The site on this plasmid stabilization protein, from the Rhizobium/Agrobacterium group, poses a mixed chemical problem. Its helices display aromatic and small aliphatic side chains beside arginines and carboxylates, so a binder has to cover a hydrophobic surface while leaving the neighboring charges paired or exposed to water.

Target sequence: MERLPVEYRPEAVDDIEQLFSYILETSFDAVTAARFIDRVFERCEKIGDAPFGGVSRDDLGPGIRSVPFERKAVILYAVRDRTVWITNIFSGRRDYATLLRQTPTDE

Starting nanobody (VHH): EVQLVESGGGLVQPGGSLTLSCAASGFTVSNYILAWYRQAPGKKRELVAYINSFGFSLYMKSVKGRFTISRDNAKNSVYLQMNSLRAEDTAVYYCAAFQSSGPTVYWGQGTLVTVSS

Structure prediction before any mutation:
Amino acid sequence: MERLPVEYRPEAVDDIEQLFSYILETSFDAVTAARFIDRVFERCEKIGDAPFGGVSRDDLGPGIRSVPFERKAVILYAVRDRTVWITNIFSGRRDYATLLRQTPTDE
Amino acid sequence: EVQLVESGGGLVQPGGSLTLSCAASGFTVSNYILAWYRQAPGKKRELVAYINSFGFSLYMKSVKGRFTISRDNAKNSVYLQMNSLRAEDTAVYYCAAFQSSGPTVYWGQGTLVTVSS
């Protein structure tokens, strides 16, 4: 199967920025924080190599899929128009359903 | 020999702009995280901005909207455009390069930015 391009929704960018700030604020080394975030991006890009390998999560939204990351985070994405769209990145402590309800999709 | 060399620092008035440059030699930056850090007198070195090998950028809250990091892999370089400078931006600015794993961080020697009325 041909690799699909990976793109990032604004919500995913916001999630990554919040995660980065959290790691910096909890006194991790700033290099360690940047390395962790870069590994998140590496994992997101690998989704493009196997777009349908993630677990279906239609309970979180139509066409949503998930992959775990380093036991601490979950990457949510969807495949649309032959493109992998990274929609959110959540830590393991967060209630995904609650967070998605608090981030309206402007229906 | 691996080197990172910063340039572009100087004295500037509040509200002014500067562009910092960092040129790498002895390795190719393409697969590296590139970052700008700064250290004010008596303070810890802090991350300012980060750009990864995929082109994604992150900024500290205090500089977001004012600073822009960019990379030019063909010139083996990273840049920091600093706009709307404030006194609290006064620091020595350091370029850094590292990969997502492994222990090594390459650091530059630093370039001084002074924002003074």

All structures and outcomes here were computed, and none came from a binding measurement. Residues are numbered sequentially along each chain, without an antibody numbering scheme. Each variant was made from and compared with the reference, meaning the best design up to that point.

## Variant 1: F98D

The CDR3 edit F98D was predicted to strengthen binding. The phenylalanine had lain against target V31, A34 and R35, whereas the aspartate kept only R35 and formed a salt bridge with it. That charge pair may have outweighed the lost hydrophobic contact, although other contacts shifted too: binder Y50 gained target D38 and F41, while binder N52 lost its hydrogen bond to D38. This variant became the reference.

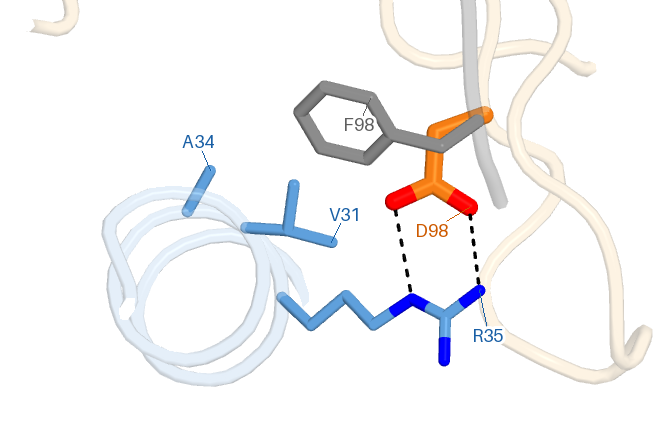
F98D with target V31, A34 and R35; close-ups show the old side chain in gray, the new one in orange and target residues in blue. Each close-up shows one of several predicted models, with close polar atoms joined by dashes; only those that persist from model to model count as bonds in the text.

## Variant 2: S100D

S100D, also in CDR3, left predicted binding about the same. The aspartate retained the serine's contact with target R35 and added a salt bridge to target R39. The cost of stripping water from a carboxylate may have cancelled the benefit. The edit was not kept.

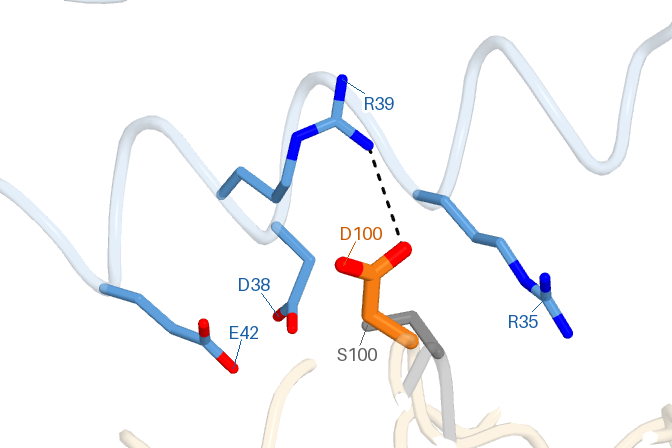
S100D beside target R35, D38, R39 and E42.

## Variant 3: Y59W

With Y59W in CDR2, the modelled interface deteriorated sharply. Both rings only grazed target F20, but binder L47, Y50 and L58 lost contacts with target L24, D38 and I16, respectively. The bulkier indole may have disturbed how its neighbors sat against the helices. The reference stood.

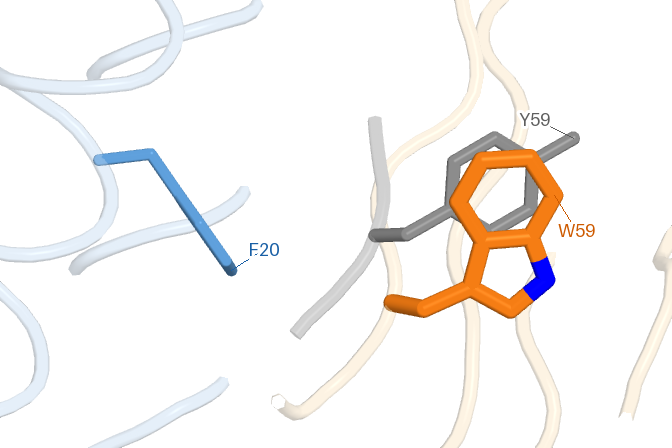
Y59W near target F20.

## Variant 4: S100W

The variant carrying S100W was expected to be a weaker binder. Where serine had touched only target R35, tryptophan also reached target D38, R39 and E42, hydrogen bonding to the last. These added contacts did not explain the decline, though a large ring may have screened this charged patch from water. Serine stayed.

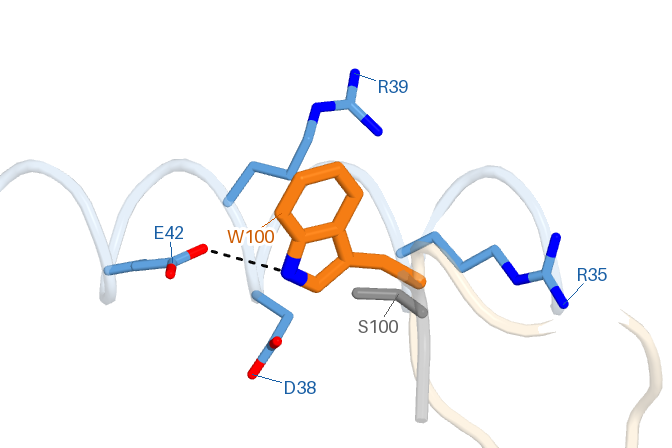
S100W with target R35, D38, R39 and E42.

## Variant 5: Y50R, N52I, S100V

Y50R and N52I in CDR2, with S100V in CDR3, were predicted to weaken binding greatly. Binder Y50 had covered target A34, I37, D38 and F41 and hydrogen bonded to D38. Binder N52 had brushed target D38 and F41, and binder S100 had met target R35. The variant could not be placed reliably on the target, so its contacts were unknown and no single edit could be blamed. All were dropped.

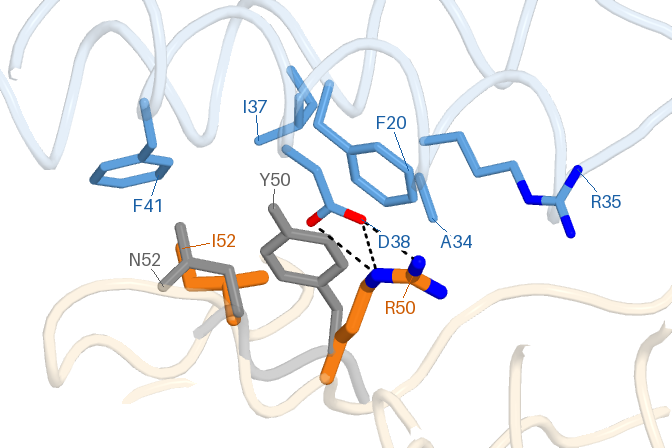
Y50R and N52I with target F20, A34, R35, I37, D38 and F41.

## Variant 6: Y59F

Y59F made no appreciable difference to the modelled interface. Like tyrosine, phenylalanine only skimmed target F20. Taken with Y59W, this suggested that the hydroxyl was dispensable but a larger ring was poorly accommodated. The reference was unchanged.

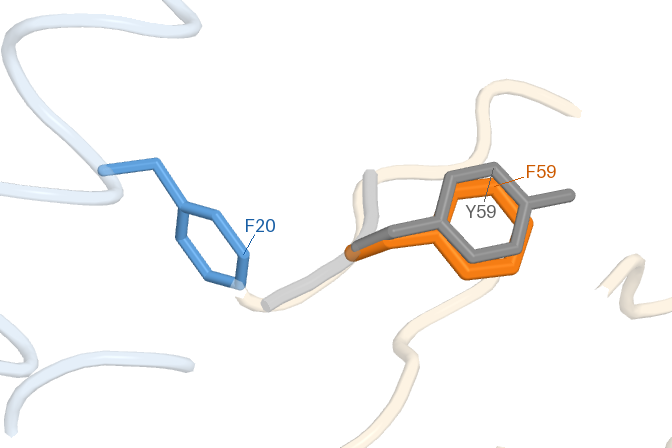
Y59F near target F20.

## Variant 7: Y50G, L58I, Y59F

A variant combining Y50G, L58I and Y59F in CDR2 was expected to bind about as well as the reference. Binder positions 50 and 59 were left without persistent target contacts, and position 58 kept target F20 but lost I16 and E17. Among other shifts, binder F56 gained target I16 and I37, and binder L47 gained target A30. Such repacking may have compensated for the missing Y50 ring. None of the edits was carried forward.

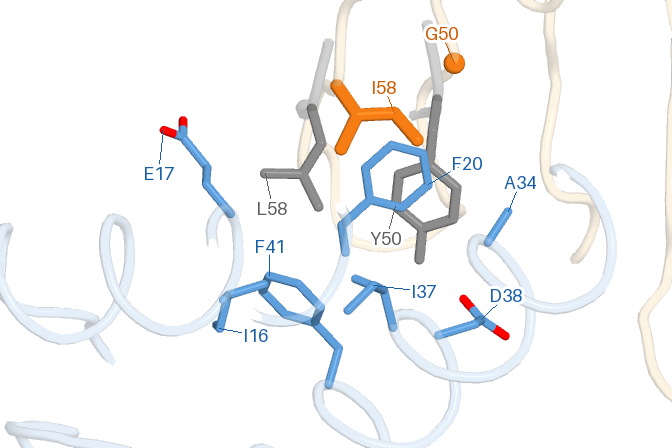
L58I and Y50G with target I16, E17, F20, A34, I37, D38 and F41.

## Variant 8: N52M

N52M in CDR2 was predicted to weaken binding. The asparagine had scarcely reached target D38 and F41, while methionine pressed against both, along with target A34 and I37. Meanwhile, binder Y50 lost I37, and framework residues Y37 and L47 lost target A30 and L24, respectively. Despite some gains elsewhere, the longer side chain may have competed for space that was already used. It was not kept.

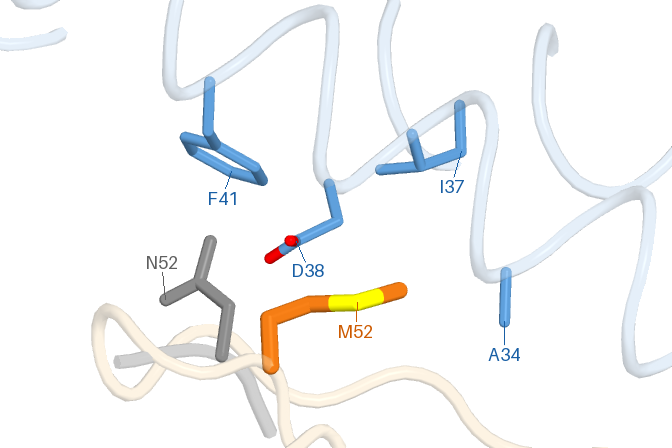
N52M among target A34, I37, D38 and F41.

## Variant 9: I33D

After the CDR1 edit I33D, the nanobody was expected to be a much weaker binder. The isoleucine had rested against target D38, and no dependable binding geometry emerged for the variant. Losing a hydrophobic side chain while bringing one carboxylate toward another was a plausible cause. Isoleucine was retained.

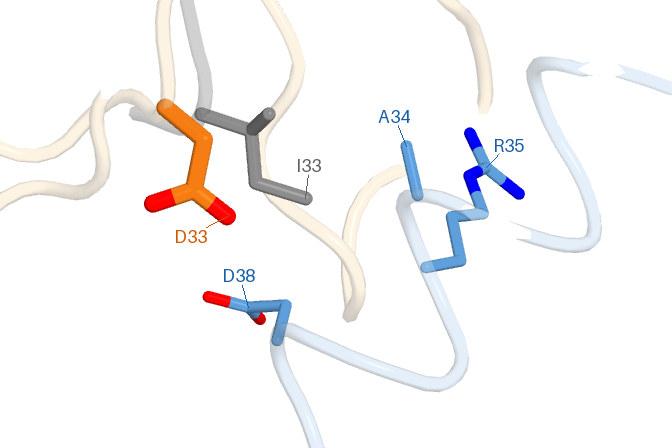
I33D with target A34, R35 and D38.

## Variant 10: F56V, L58I, D98E

When F56V and L58I in CDR2 were combined with D98E in CDR3, the modelled interface deteriorated severely. Binder position 56 still touched target Y8 and F41, and position 58 exchanged target F20 for F41. The glutamate at 98 lost the salt bridge to target R35 and made only glancing contacts. Reduced aromatic bulk, altered packing and the broken charge pair could each have contributed. The reference stood.

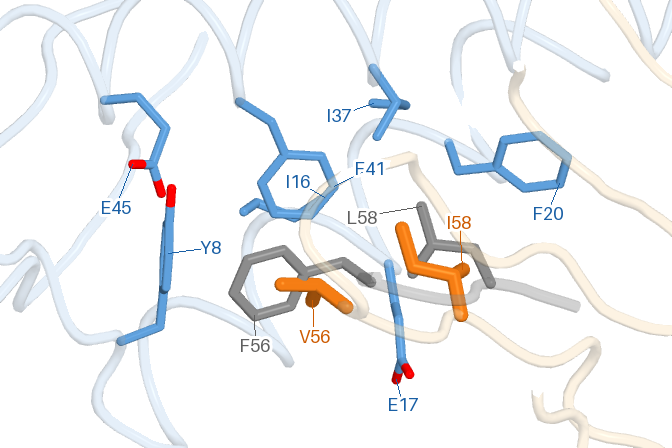
L58I and F56V with target Y8, I16, E17, F20, I37, F41 and E45.

## Variant 11: I33K

I33K was predicted to weaken binding. Lysine lay against target D38 as isoleucine had, without forming a salt bridge, and binder S100 gained a hydrogen bond to that aspartate. Since both charges had now fared worse at position 33, it seemed to favor a nonpolar side chain despite its acidic neighbor. The edit was dropped.

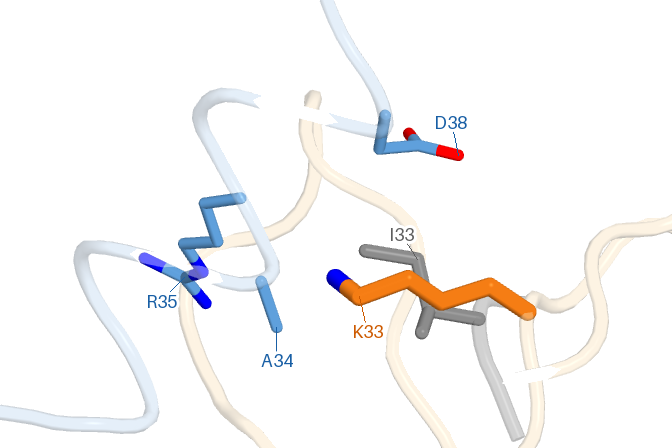
I33K with target A34, R35 and D38.

## Variant 12: L58Y

With L58Y in CDR2, the modelled interface improved. Leucine had contacted target I16, E17 and F20, whereas tyrosine kept F20 and hydrogen bonded to target S21. A ring tipped with a hydroxyl plausibly suited this pairing of aromatic and polar residues. Elsewhere, binder I33 gained target A34, and binder Y50 lost its packing against target I37 and D38. The new reference carried F98D and L58Y.

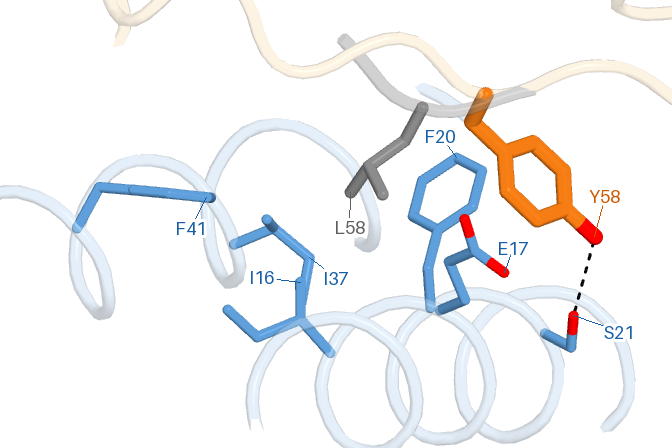
L58Y with target I16, E17, F20, S21, I37 and F41.

## Variant 13: D98F, S100D, G102S

The CDR3 edits D98F, S100D and G102S together were predicted to strengthen binding greatly. Restoring phenylalanine at 98 gave up the salt bridge to target R35 but covered target V31, A34 and R35 again. Binder position 100 traded a hydrogen bond to target D38 for a salt bridge to target R39, though it now lay near the like charge of target E42. Position 102 kept its backbone hydrogen bond to R35, and binder Q99 and P103 added their own. Binder N52 regained its bond to D38.

The loop may have benefited from having hydrophobic cover and a charge pair at once. No edit could be credited separately, and S100D alone had been neutral in an earlier reference. All three were carried forward.

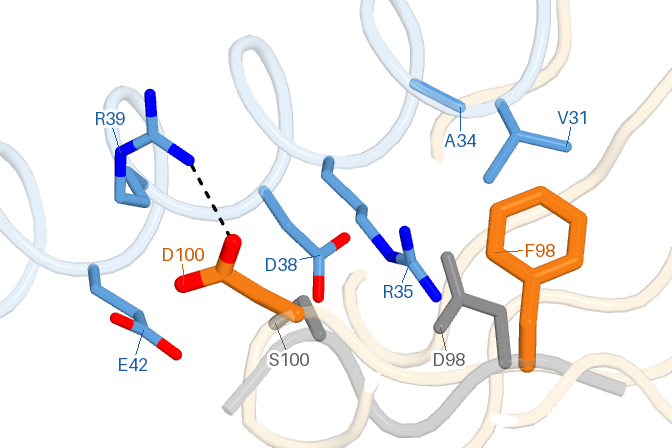
S100D and D98F with target V31, A34, R35, D38, R39 and E42.

## Variant 14: Y58F

Y58F gave a nanobody expected to be a weaker binder. Without the hydroxyl, the ring lost the hydrogen bond to target S21 and left target F20, lying instead against target I16, E17, I37 and F41. Binder F56 in turn lost I16 and E17. The hydroxyl had probably held the ring clear of its neighbor's space. Tyrosine stayed.

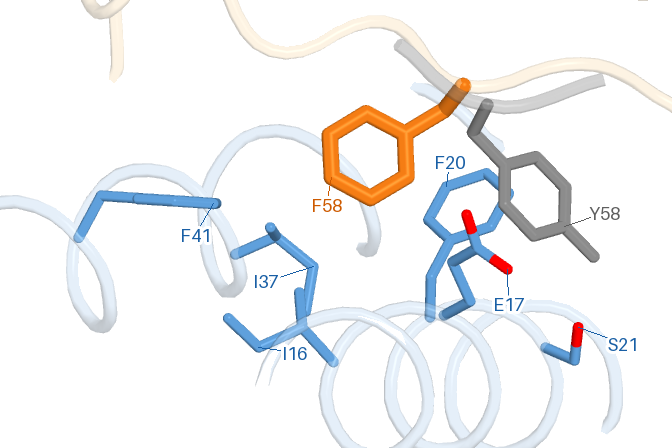
Y58F with target I16, E17, F20, S21, I37 and F41.

## Variant 15: I33T, F56V, S102I

I33T, F56V and S102I, one in each CDR, were predicted to weaken binding severely. In the reference, binder I33 had covered target A34, R35 and D38, and binder F56 had spanned target I16, E17, I37 and F41. Binder S102 had made a backbone hydrogen bond to R35. The variant had no trustworthy placement, so lost hydrophobic packing was only a possible explanation, and the edits could not be judged separately. None was kept.

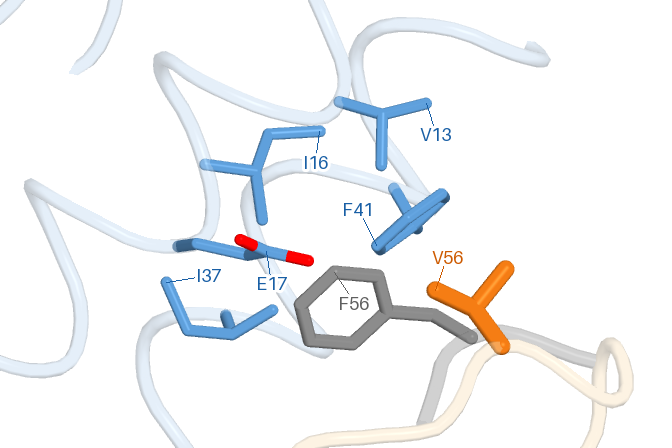
F56V, with the variant laid onto the reference's pose, beside target V13, I16, E17, I37 and F41.

## Variant 16: Q99V

Predicted binding was essentially unchanged by Q99V in CDR3. Valine preserved the backbone hydrogen bond to target R35, which suggested that the side chain mattered little. Binder D100 no longer sat close to target E42, but this brought no evident gain. The reference was retained.

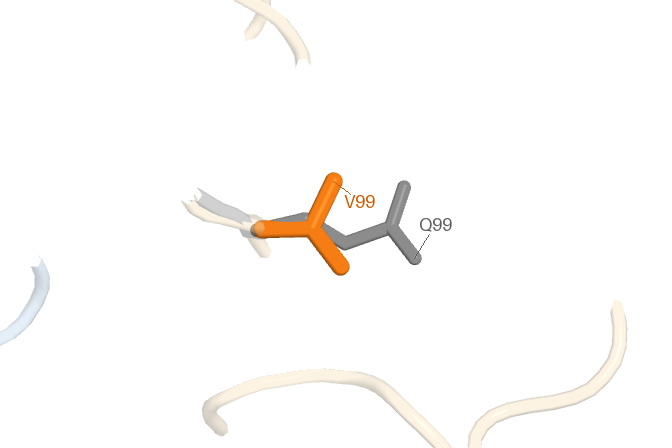
Q99V, with no target residue near enough to be drawn.

## Variant 17: Y58L

On returning to leucine with Y58L, the modelled interface deteriorated greatly. Contacts with target E17 and F20 survived, but the hydrogen bond to target S21 did not. Binder N52 also lost its bond to target D38, and binder F56 lost E17. This agreed with the earlier comparisons at position 58 and suggested that both ring and hydroxyl contributed. The edit was dropped.

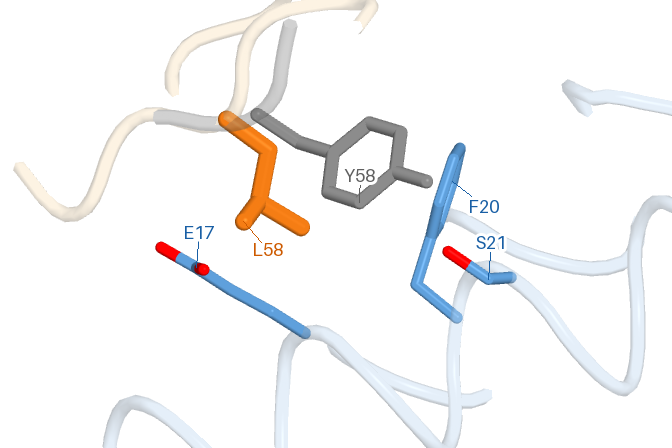
Y58L with target E17, F20 and S21.

## The final design

Variant 13 was the best overall. It differed from the start by L58Y, S100D and G102S, had a well-defined modelled interface, and was expected to be a much stronger binder.

Final sequence: EVQLVESGGGLVQPGGSLTLSCAASGFTVSNYILAWYRQAPGKKRELVAYINSFGFSYYMKSVKGRFTISRDNAKNSVYLQMNSLRAEDTAVYYCAAFQDSSPTVYWGQGTLVTVSS

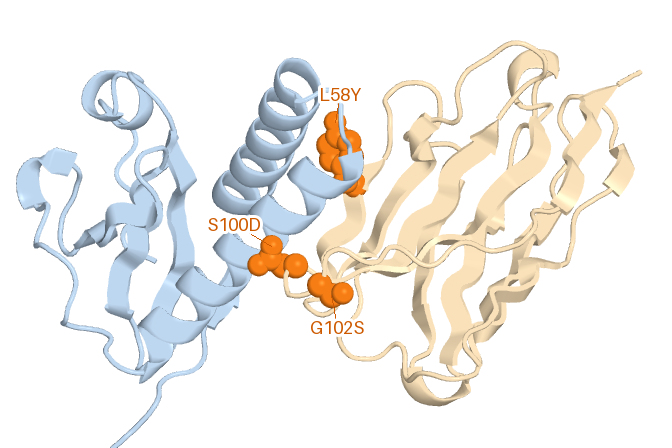
The final complex, with the target in pale blue, the binder in pale orange and side chains that differ from the start as orange spheres.

## What this target wants from a binder

The predictions favored aromatic cover of the helices, with polar partners at specific points. In CDR2, that meant tyrosine at 58 to meet target F20 and S21, and a small polar asparagine at 52 facing target D38. Binder F54 and F56 covered the patch around target F41, though neither was tested alone. In CDR1, nonpolar I33 was preferred to either charge. Framework residues L47, M60 and K64, never edited, added hydrophobic contacts and a salt bridge to target E17.

In CDR3, the favored combination was F98 over target V31 and A34, D100 paired with target R39, and S102 in a loop that held target R35 through backbone hydrogen bonds. Binder position 59 tolerated phenylalanine, and 99 tolerated valine. The predictions argued against charge at binder position 33, methionine at 52, tryptophan at 59 or 100, and loss of the hydroxyl at 58. At 52 and 100, larger side chains touched more of the target yet weakened predicted binding.